# Substitutions in a minibinder against the phosphatase NudJ

Target, NudJ from Gammaproteobacteria: MTVRSDVWKPNSTVATIVVKEDRYLLVEEWSQGQLVYNQPAGHLEKDESLIEAAIRETREETGWTVRITALLGLYINKASEEVTYHRHAFIAEPLSYDPFQPLDEGIEQAVWLTWEEIQAQPERMRSEAVLLCIEDYRAGRSFPLEFITDLSHPETRR

Starting minibinder, 90 residues: HEPISQPDYIDEFLDNLDLDTIKDPGDRALMAQLIAAWRAARQQLNAVNALPPTTDAEEKARRLAREREIFKTLKSVKAQMRAILQRHAQ

Predicted starting complex, target first:
Amino acid sequence: MTVRSDVWKPNSTVATIVVKEDRYLLVEEWSQGQLVYNQPAGHLEKDESLIEAAIRETREETGWTVRITALLGLYINKASEEVTYHRHAFIAEPLSYDPFQPLDEGIEQAVWLTWEEIQAQPERMRSEAVLLCIEDYRAGRSFPLEFITDLSHPETRR
Amino acid sequence: HEPISQPDYIDEFLDNLDLDTIKDPGDRALMAQLIAAWRAARQQLNAVNALPPTTDAEEKARRLAREREIFKTLKSVKAQMRAILQRHAQ
Repeated sequence: MTVRSDVWKPNSTVATIVVKEDRYLLVEEWSQGQLVYNQPAGHLEKDESLIEAAIRETREETGWTVRITALLGLYINKASEEVTYHRHAFIAEPLSYDPFQPLDEGIEQAVWLTWEEIQAQPERMRSEAVLLCIEDYRAGRSFPLEFITDLSHPETRR
Repeated sequence: HEPISQPDYIDEFLDNLDLDTIKDPGDRALMAQLIAAWRAARQQLNAVNALPPTTDAEEKARRLAREREIFKTLKSVKAQMRAILQRHAQ
């Protein structure tokens, strides 16, 4: 049977909640002509595990190499009539930084903001998921990575 | 509302950079100029971000245009600094 290319599909994406010294790593990016904040985030690529995608997107968008320590959750956001995101949000620890990493197109900088600074500018967040992910993290929400079983990447099952 | 504050990890890296590791005198002088340009552009960005909130559409547009211009400068300076550092990596 042939897979039909016109079938609607959600977007499988990843995001990281990276915390250091009571600050949260965000990217400042262009969206619809405005500068907005988001967690480092992006689409799962072919043949990539969700954890690999989370590490890669964080590195590409911020210059930070991270270790994924836990799953925060799955956040479903209908962004438009045609576009729905399945955002797999991970908790991560920063390991190292390349200050000269060329950032992905549309990303202007990575910033470390306190929760107070983030709460003061909710209108600058790319979506309601940005604030909700941090609220859930601060409330202590966390799942072990073993909650995800990836049959195609047995080395990441742990 | 207090002005938004954040650490600038690039500035921290630059503060700890020993320019004598750049052996070529021309590249060393250029790196010093690029660091100064980086810090000047960061200061300009901070000044825009410290302005009081506004609802005026023309002022919002001017601030975005200014930020876009500053970010172009930051990207160009960063790329030039990276090129120098790569030339002197062992």

The binder's N-terminal loop and helix 1 meet the target around Trp64, Tyr97, Pro99 and Trp112. Helix 2 reaches target Gln109, while helix 3 runs from target Trp30 and Leu35 past Glu108 to Phe100.

All structures and binding effects here are computed rather than measured, and may be mistaken. Each variant is made from, and compared with, the current lead, initially the starting design.

## Variant 1

What does R82W do in helix 3?

Result: Predicted affinity decreases. Binder Arg82 lies against target Phe100 and Pro102 and hydrogen-bonds to the Phe100 backbone. Tryptophan retains only the Phe100 packing, so its ring apparently cannot repay the lost contacts.

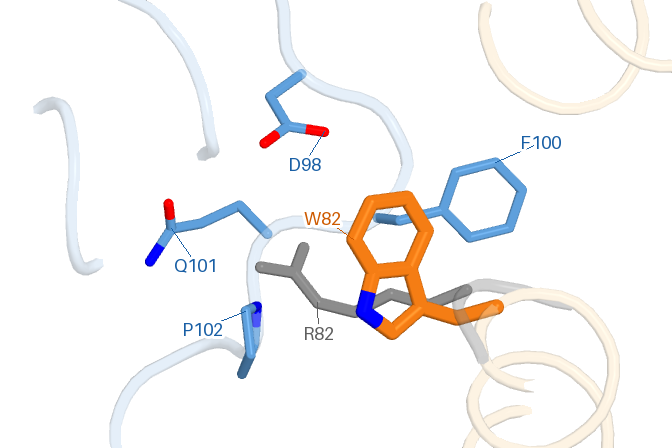
R82W beside target Phe100 and Pro102, with the old side chain gray, the new one orange and target residues blue. In every panel, a dashed line is a polar contact in that particular model; the description keeps to bonds found in a majority of the models.

## Variant 2

How do L64V and R68L fare together in helix 3?

Result: The pair is predicted to be severely damaging. Binder Leu64 and Arg68 both rest on target Trp30, and Leu64 also meets target Leu35. The variant cannot be placed reliably. Shorter side chains may fail to cover this patch, but neither substitution is tested alone.

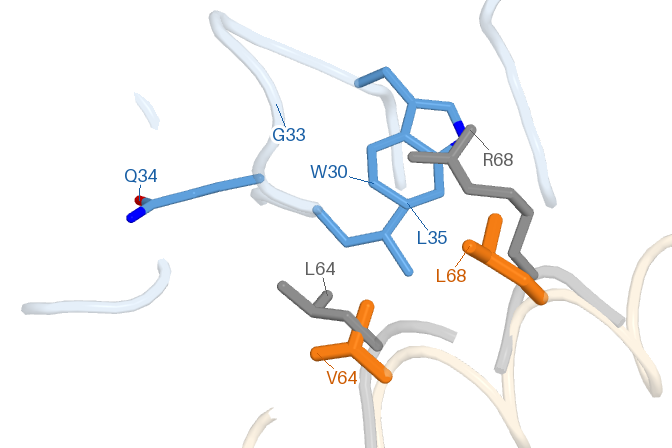
L64V and R68L near target Trp30 and Leu35.

## Variant 3

What follows from E67R with R82M, both in helix 3?

Result: Predicted affinity is about unchanged. Binder position 67 stays against target Leu35 but trades one like-charged target neighbour, Glu28, for another, Arg124. Binder Met82 keeps the packing on target Phe100 without the backbone hydrogen bond or Pro102 contact, and binder Phe71 now touches target Glu28. Gains and losses may cancel.

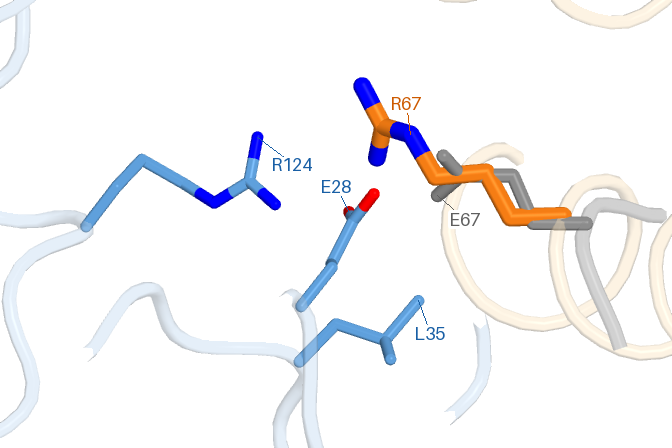
E67R with target Glu28, Leu35 and Arg124.

## Variant 4

What is the effect of Y9V in helix 1?

Result: The variant is less likely to bind, by the model. Binder Tyr9 spans target Trp64, Tyr97 and Trp112, whereas valine reaches only Tyr97, in a shifted pose. This aromatic cluster seems to need a broad ring.

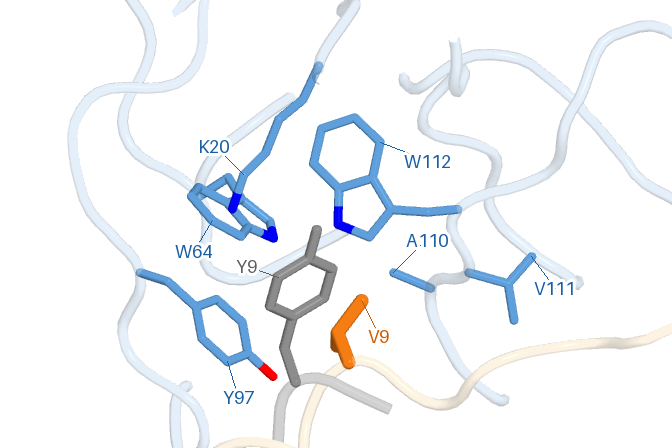
Y9V among target Trp64, Tyr97 and Trp112.

## Variant 5

How does helix 1 respond to Y9W with F13L?

Result: Predicted affinity decreases sharply. In the current lead, binder Tyr9 occupies the target's aromatic cluster and binder Phe13 covers target Pro99 and Phe100. No dependable complex emerges for the variant. Tryptophan may be too bulky, although there are no new contacts to confirm this.

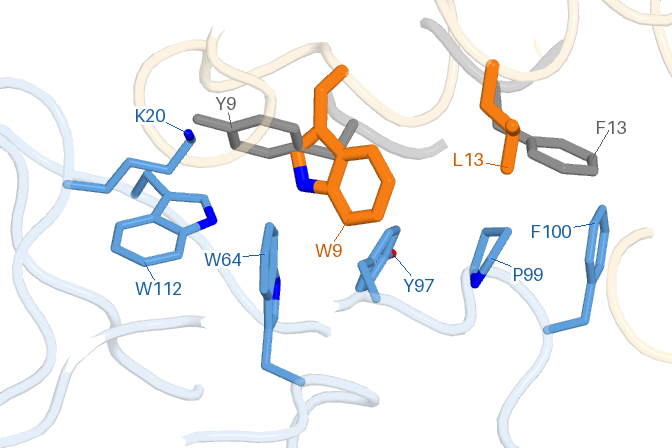
Y9W and F13L laid onto the earlier design's pose, near target Trp64, Tyr97, Phe100 and Trp112.

## Variant 6

What happens with I4H and Q6L in the N-terminal loop?

Result: The pair is predicted to be damaging. Binder position 4 only grazes the target before and after. Binder Gln6 rests on target Val111, but leucine merely brushes target Trp112, and binder Glu67 leaves target Leu35. Lost packing is a plausible cause.

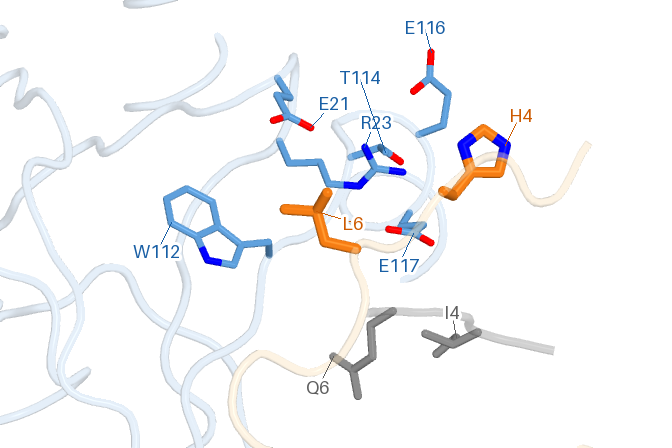
I4H and Q6L near target Arg23 and Trp112, with the old binder laid onto the new pose.

## Variant 7

How does Y9L fare in helix 1?

Result: Predicted affinity decreases. Like valine, leucine keeps target Tyr97 and loses both tryptophans. As the pose shifts, binder Ile4 and Gln6 gain hydrogen bonds to target Trp112 and Tyr97 respectively, while binder Arg42 loses its bond to target Gln109. The new bonds apparently cannot replace the ring.

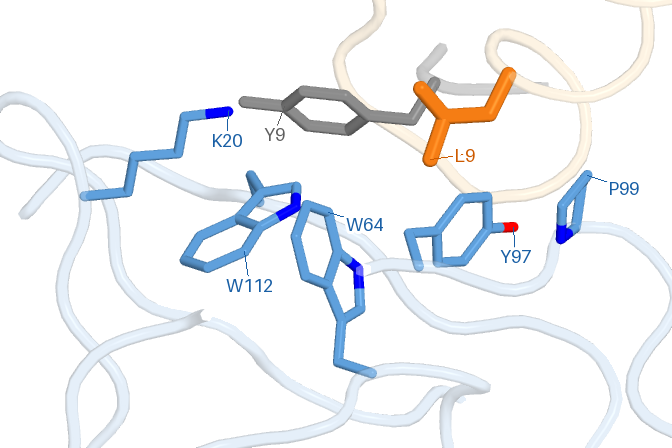
Y9L with target Trp64, Tyr97 and Trp112.

## Variant 8

What comes of I10T in helix 1 with K78R in helix 3?

Result: The pair is predicted to be tolerated, and the current lead stays. Binder Thr10 keeps contact with target Pro99 and adds a hydrogen bond to target Tyr97. Binder Arg78 still lies on target Phe100, bonding to the target backbone at Pro99 instead of Gln101. The rearrangement brings no evident net gain.

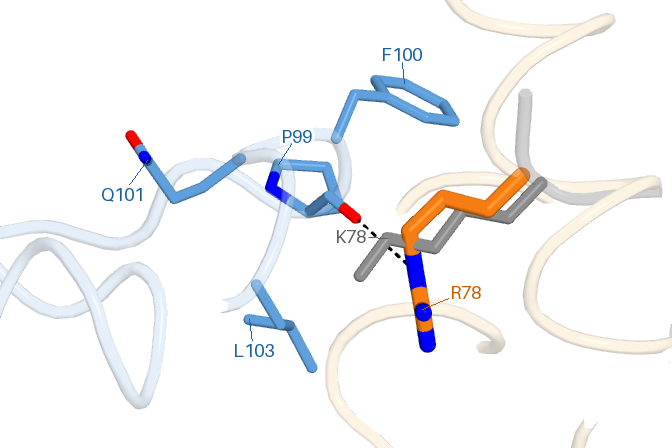
K78R beside target Pro99, Phe100 and Gln101.

## Variant 9

What does F71I do in helix 3?

Result: The variant is far less likely to bind, by the model. Binder Phe71 bridges target Leu35, Glu108 and Gln109. With isoleucine, the binder's placement becomes uncertain, perhaps because a short, branched side chain cannot span that surface.

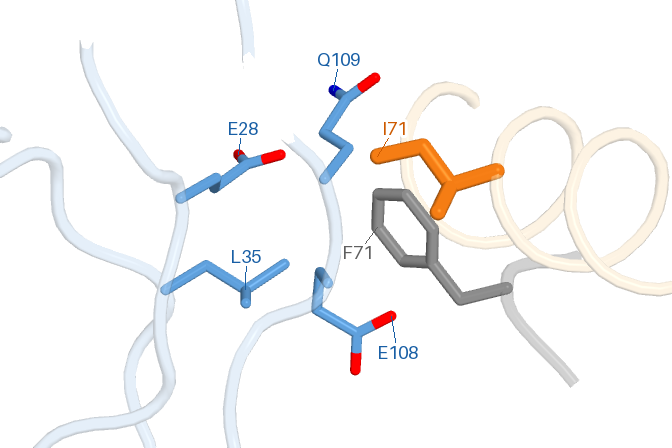
F71I with target Leu35, Glu108 and Gln109.

## Variant 10

What is the effect of F13L alone in helix 1?

Result: Predicted affinity decreases. Leucine touches target Pro99 and Phe100 just as phenylalanine does, so the contacts do not explain the drop, though a ring may stack better there. The larger loss in variant 5 suggests that Y9W adds harm in that pairing.

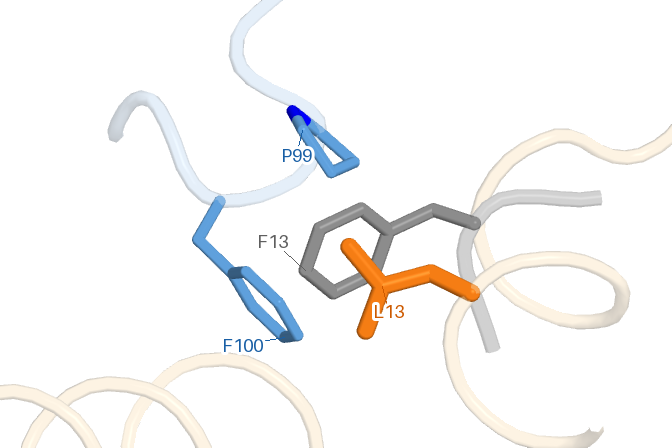
F13L beside target Pro99 and Phe100.

## Variant 11

How does L45K fare in helix 2?

Result: It is predicted to be tolerated, but is not carried forward. Binder Leu45 hardly reaches target Gln109, whereas lysine forms a salt bridge with target Glu28. The cost of stripping water from the charges may offset their attraction.

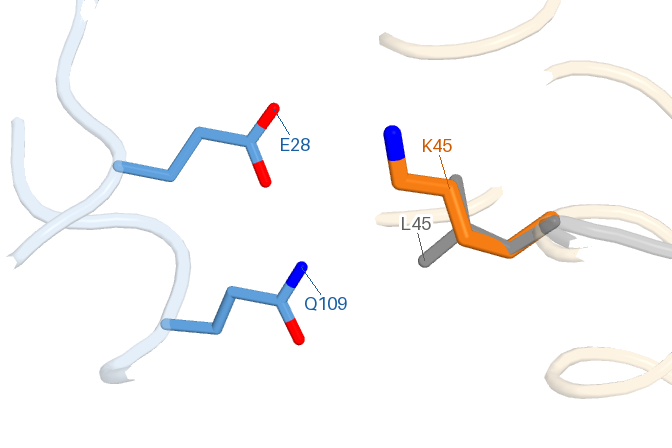
L45K with target Glu28 and Gln109.

## Variant 12

What happens when F13L in helix 1 accompanies L64W in helix 3?

Result: The variant is less likely to bind, by the model. Binder Leu13 keeps target Phe100 but loses Pro99, and binder Trp64 keeps target Trp30 while exchanging Leu35 for Gln34. Binder Lys75 gains a hydrogen bond to the target backbone as binder Lys78 loses one. F13L is unfavourable alone, and L64W does not rescue it.

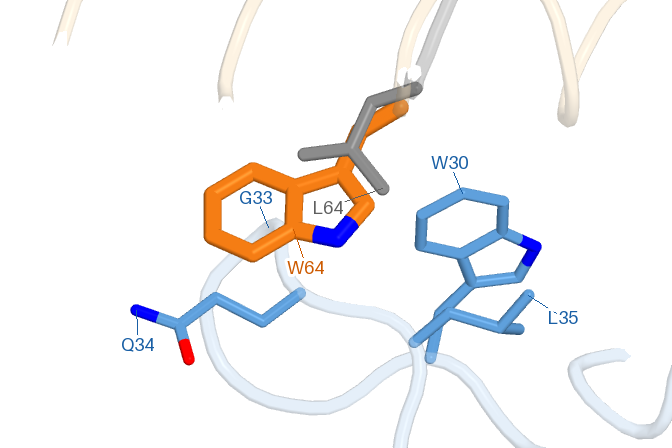
L64W near target Trp30, Gln34 and Leu35.

## Variant 13

What follows from Q6I in the N-terminal loop?

Result: Predicted affinity decreases greatly. Isoleucine preserves glutamine's contact with target Val111, while binder Arg42 loses its hydrogen bond to target Gln109. These contacts hardly account for so large an effect.

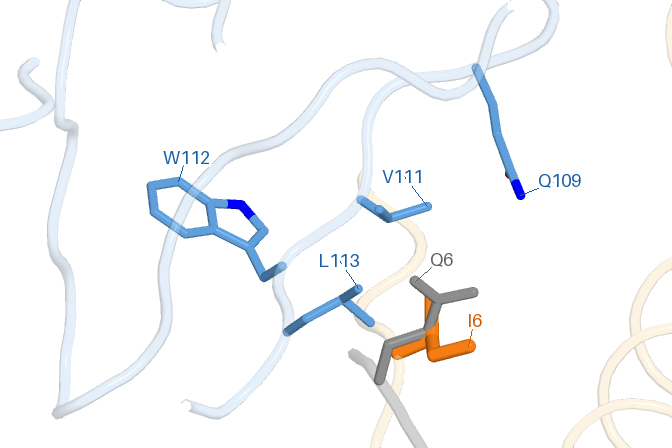
Q6I with target Gln109, Val111 and Trp112.

## Variant 14

How does helix 3 respond to F71L?

Result: The substitution is predicted to be highly damaging, and yields no trustworthy pose. Neither leucine nor isoleucine can stand in for the ring against target Leu35, Glu108 and Gln109, which suggests that shape matters beyond hydrophobicity.

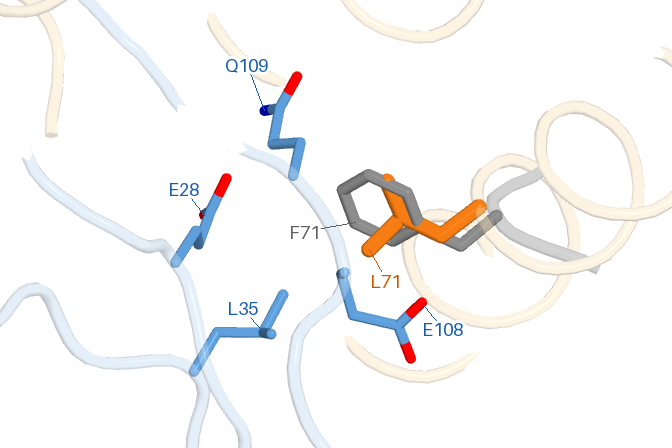
F71L laid onto the earlier design's pose, beside target Leu35, Glu108 and Gln109.

## Variant 15

What comes of I4A in the N-terminal loop with L45E in helix 2?

Result: Predicted affinity decreases. Both original side chains only skim the target, as does the new alanine. Binder Glu45 hydrogen-bonds to target Gln109 but sits near target Glu28, and binder Lys78 loses its bond to the target Gln101 backbone. Repulsion between the glutamates may contribute, although neither substitution is isolated.

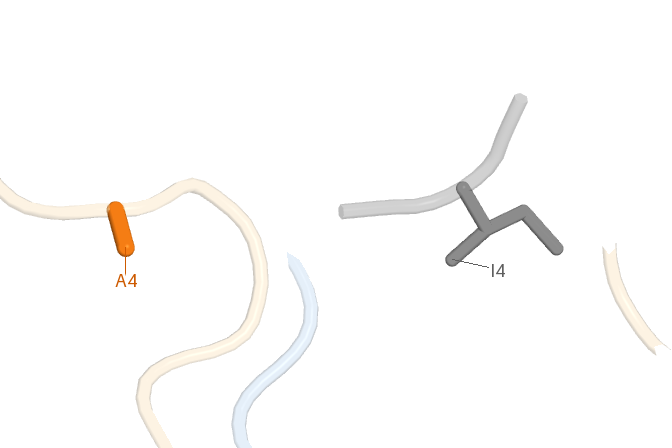
I4A, with the old binder laid onto the new pose and no target residue near enough to draw.

## Variant 16

How do I10V in helix 1 and K78I in helix 3 fare together?

Result: The pair is predicted to be advantageous, and this variant becomes the current lead. Binder Val10 touches target Phe100 as well as Pro99. Binder Ile78 stays on target Phe100, giving up lysine's bond to the target Gln101 backbone. A more hydrophobic surround may suit that ring, but the two effects cannot be separated.

The pose also shifts. Binder Ile4 meets target Arg23, and binder Ile4 and Gln6 bond to the target backbone at Trp112 and Pro99. Binder Phe13, Arg42 and Glu67 lose contact with target Pro99, Gln109 and Leu35, respectively.

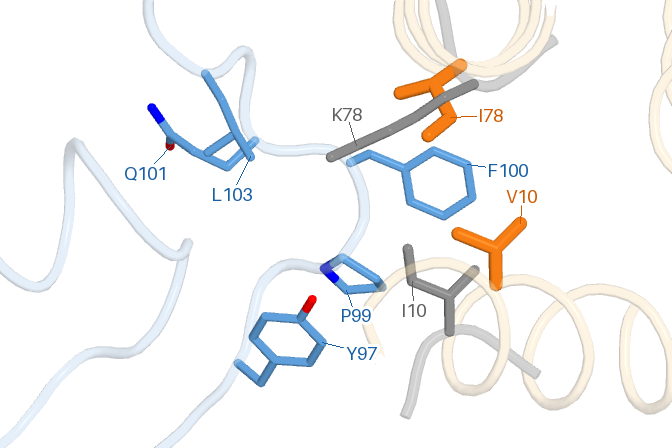
I10V and K78I around target Tyr97, Pro99 and Phe100.

## Variant 17

What does N49K do in helix 2?

Result: Predicted affinity increases, and the substitution is kept. Binder Asn49 has no consistent target partner. Lysine forms a salt bridge with target Glu28, which may outweigh the like charge of nearby target Arg124. The pose moves again: the binder's loop gives up its recently gained contacts, and its Ser5, Gln6 and Pro7 return to target Glu117, Val111 and Arg23.

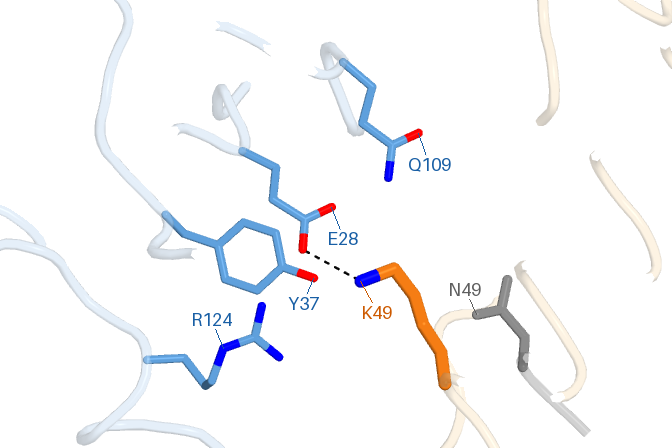
N49K with target Glu28 and Arg124.

## The final design and what the target wants

The best design carries I10V, N49K and K78I and is far more likely to bind than the starting design, by the model. Its interface is predicted with confidence.

Final sequence: HEPISQPDYVDEFLDNLDLDTIKDPGDRALMAQLIAAWRAARQQLNAVKALPPTTDAEEKARRLAREREIFKTLKSVIAQMRAILQRHAQ

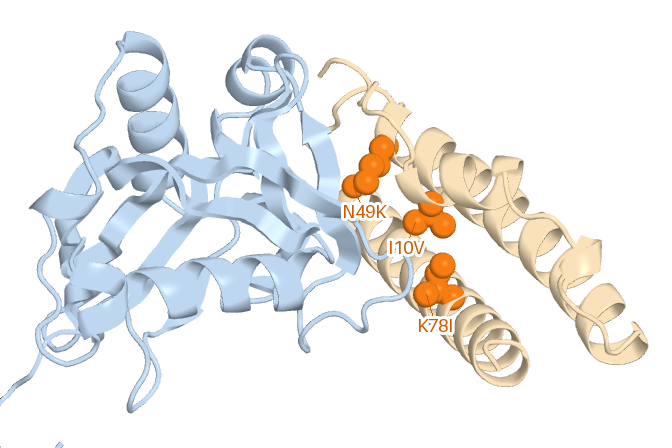
The whole final complex, with the target pale blue, the binder pale orange and side chains that differ from the start as orange spheres.

The predictions favor three aromatic anchors on the binder: Tyr9 in the target's aromatic cluster, Phe13 over target Pro99 and Phe100, and Phe71 against target Glu108 and Gln109. They favor hydrophobic cover for target Phe100 from binder Ile78, Met81 and Leu85, with Ile78 supported only alongside binder Val10, which ends up on target Tyr97. A positive charge facing target Glu28 is predicted to help from binder position 49 but to be neutral from position 45.

They also favor keeping binder Gln6 on target Val111, and binder Leu64 and Arg68 on target Trp30. The binder changes to avoid, by the model, are aliphatic replacements for the aromatic anchors, isoleucine at position 6, tryptophan at 82, shortening 64 and 68 together, and possibly glutamate at 45.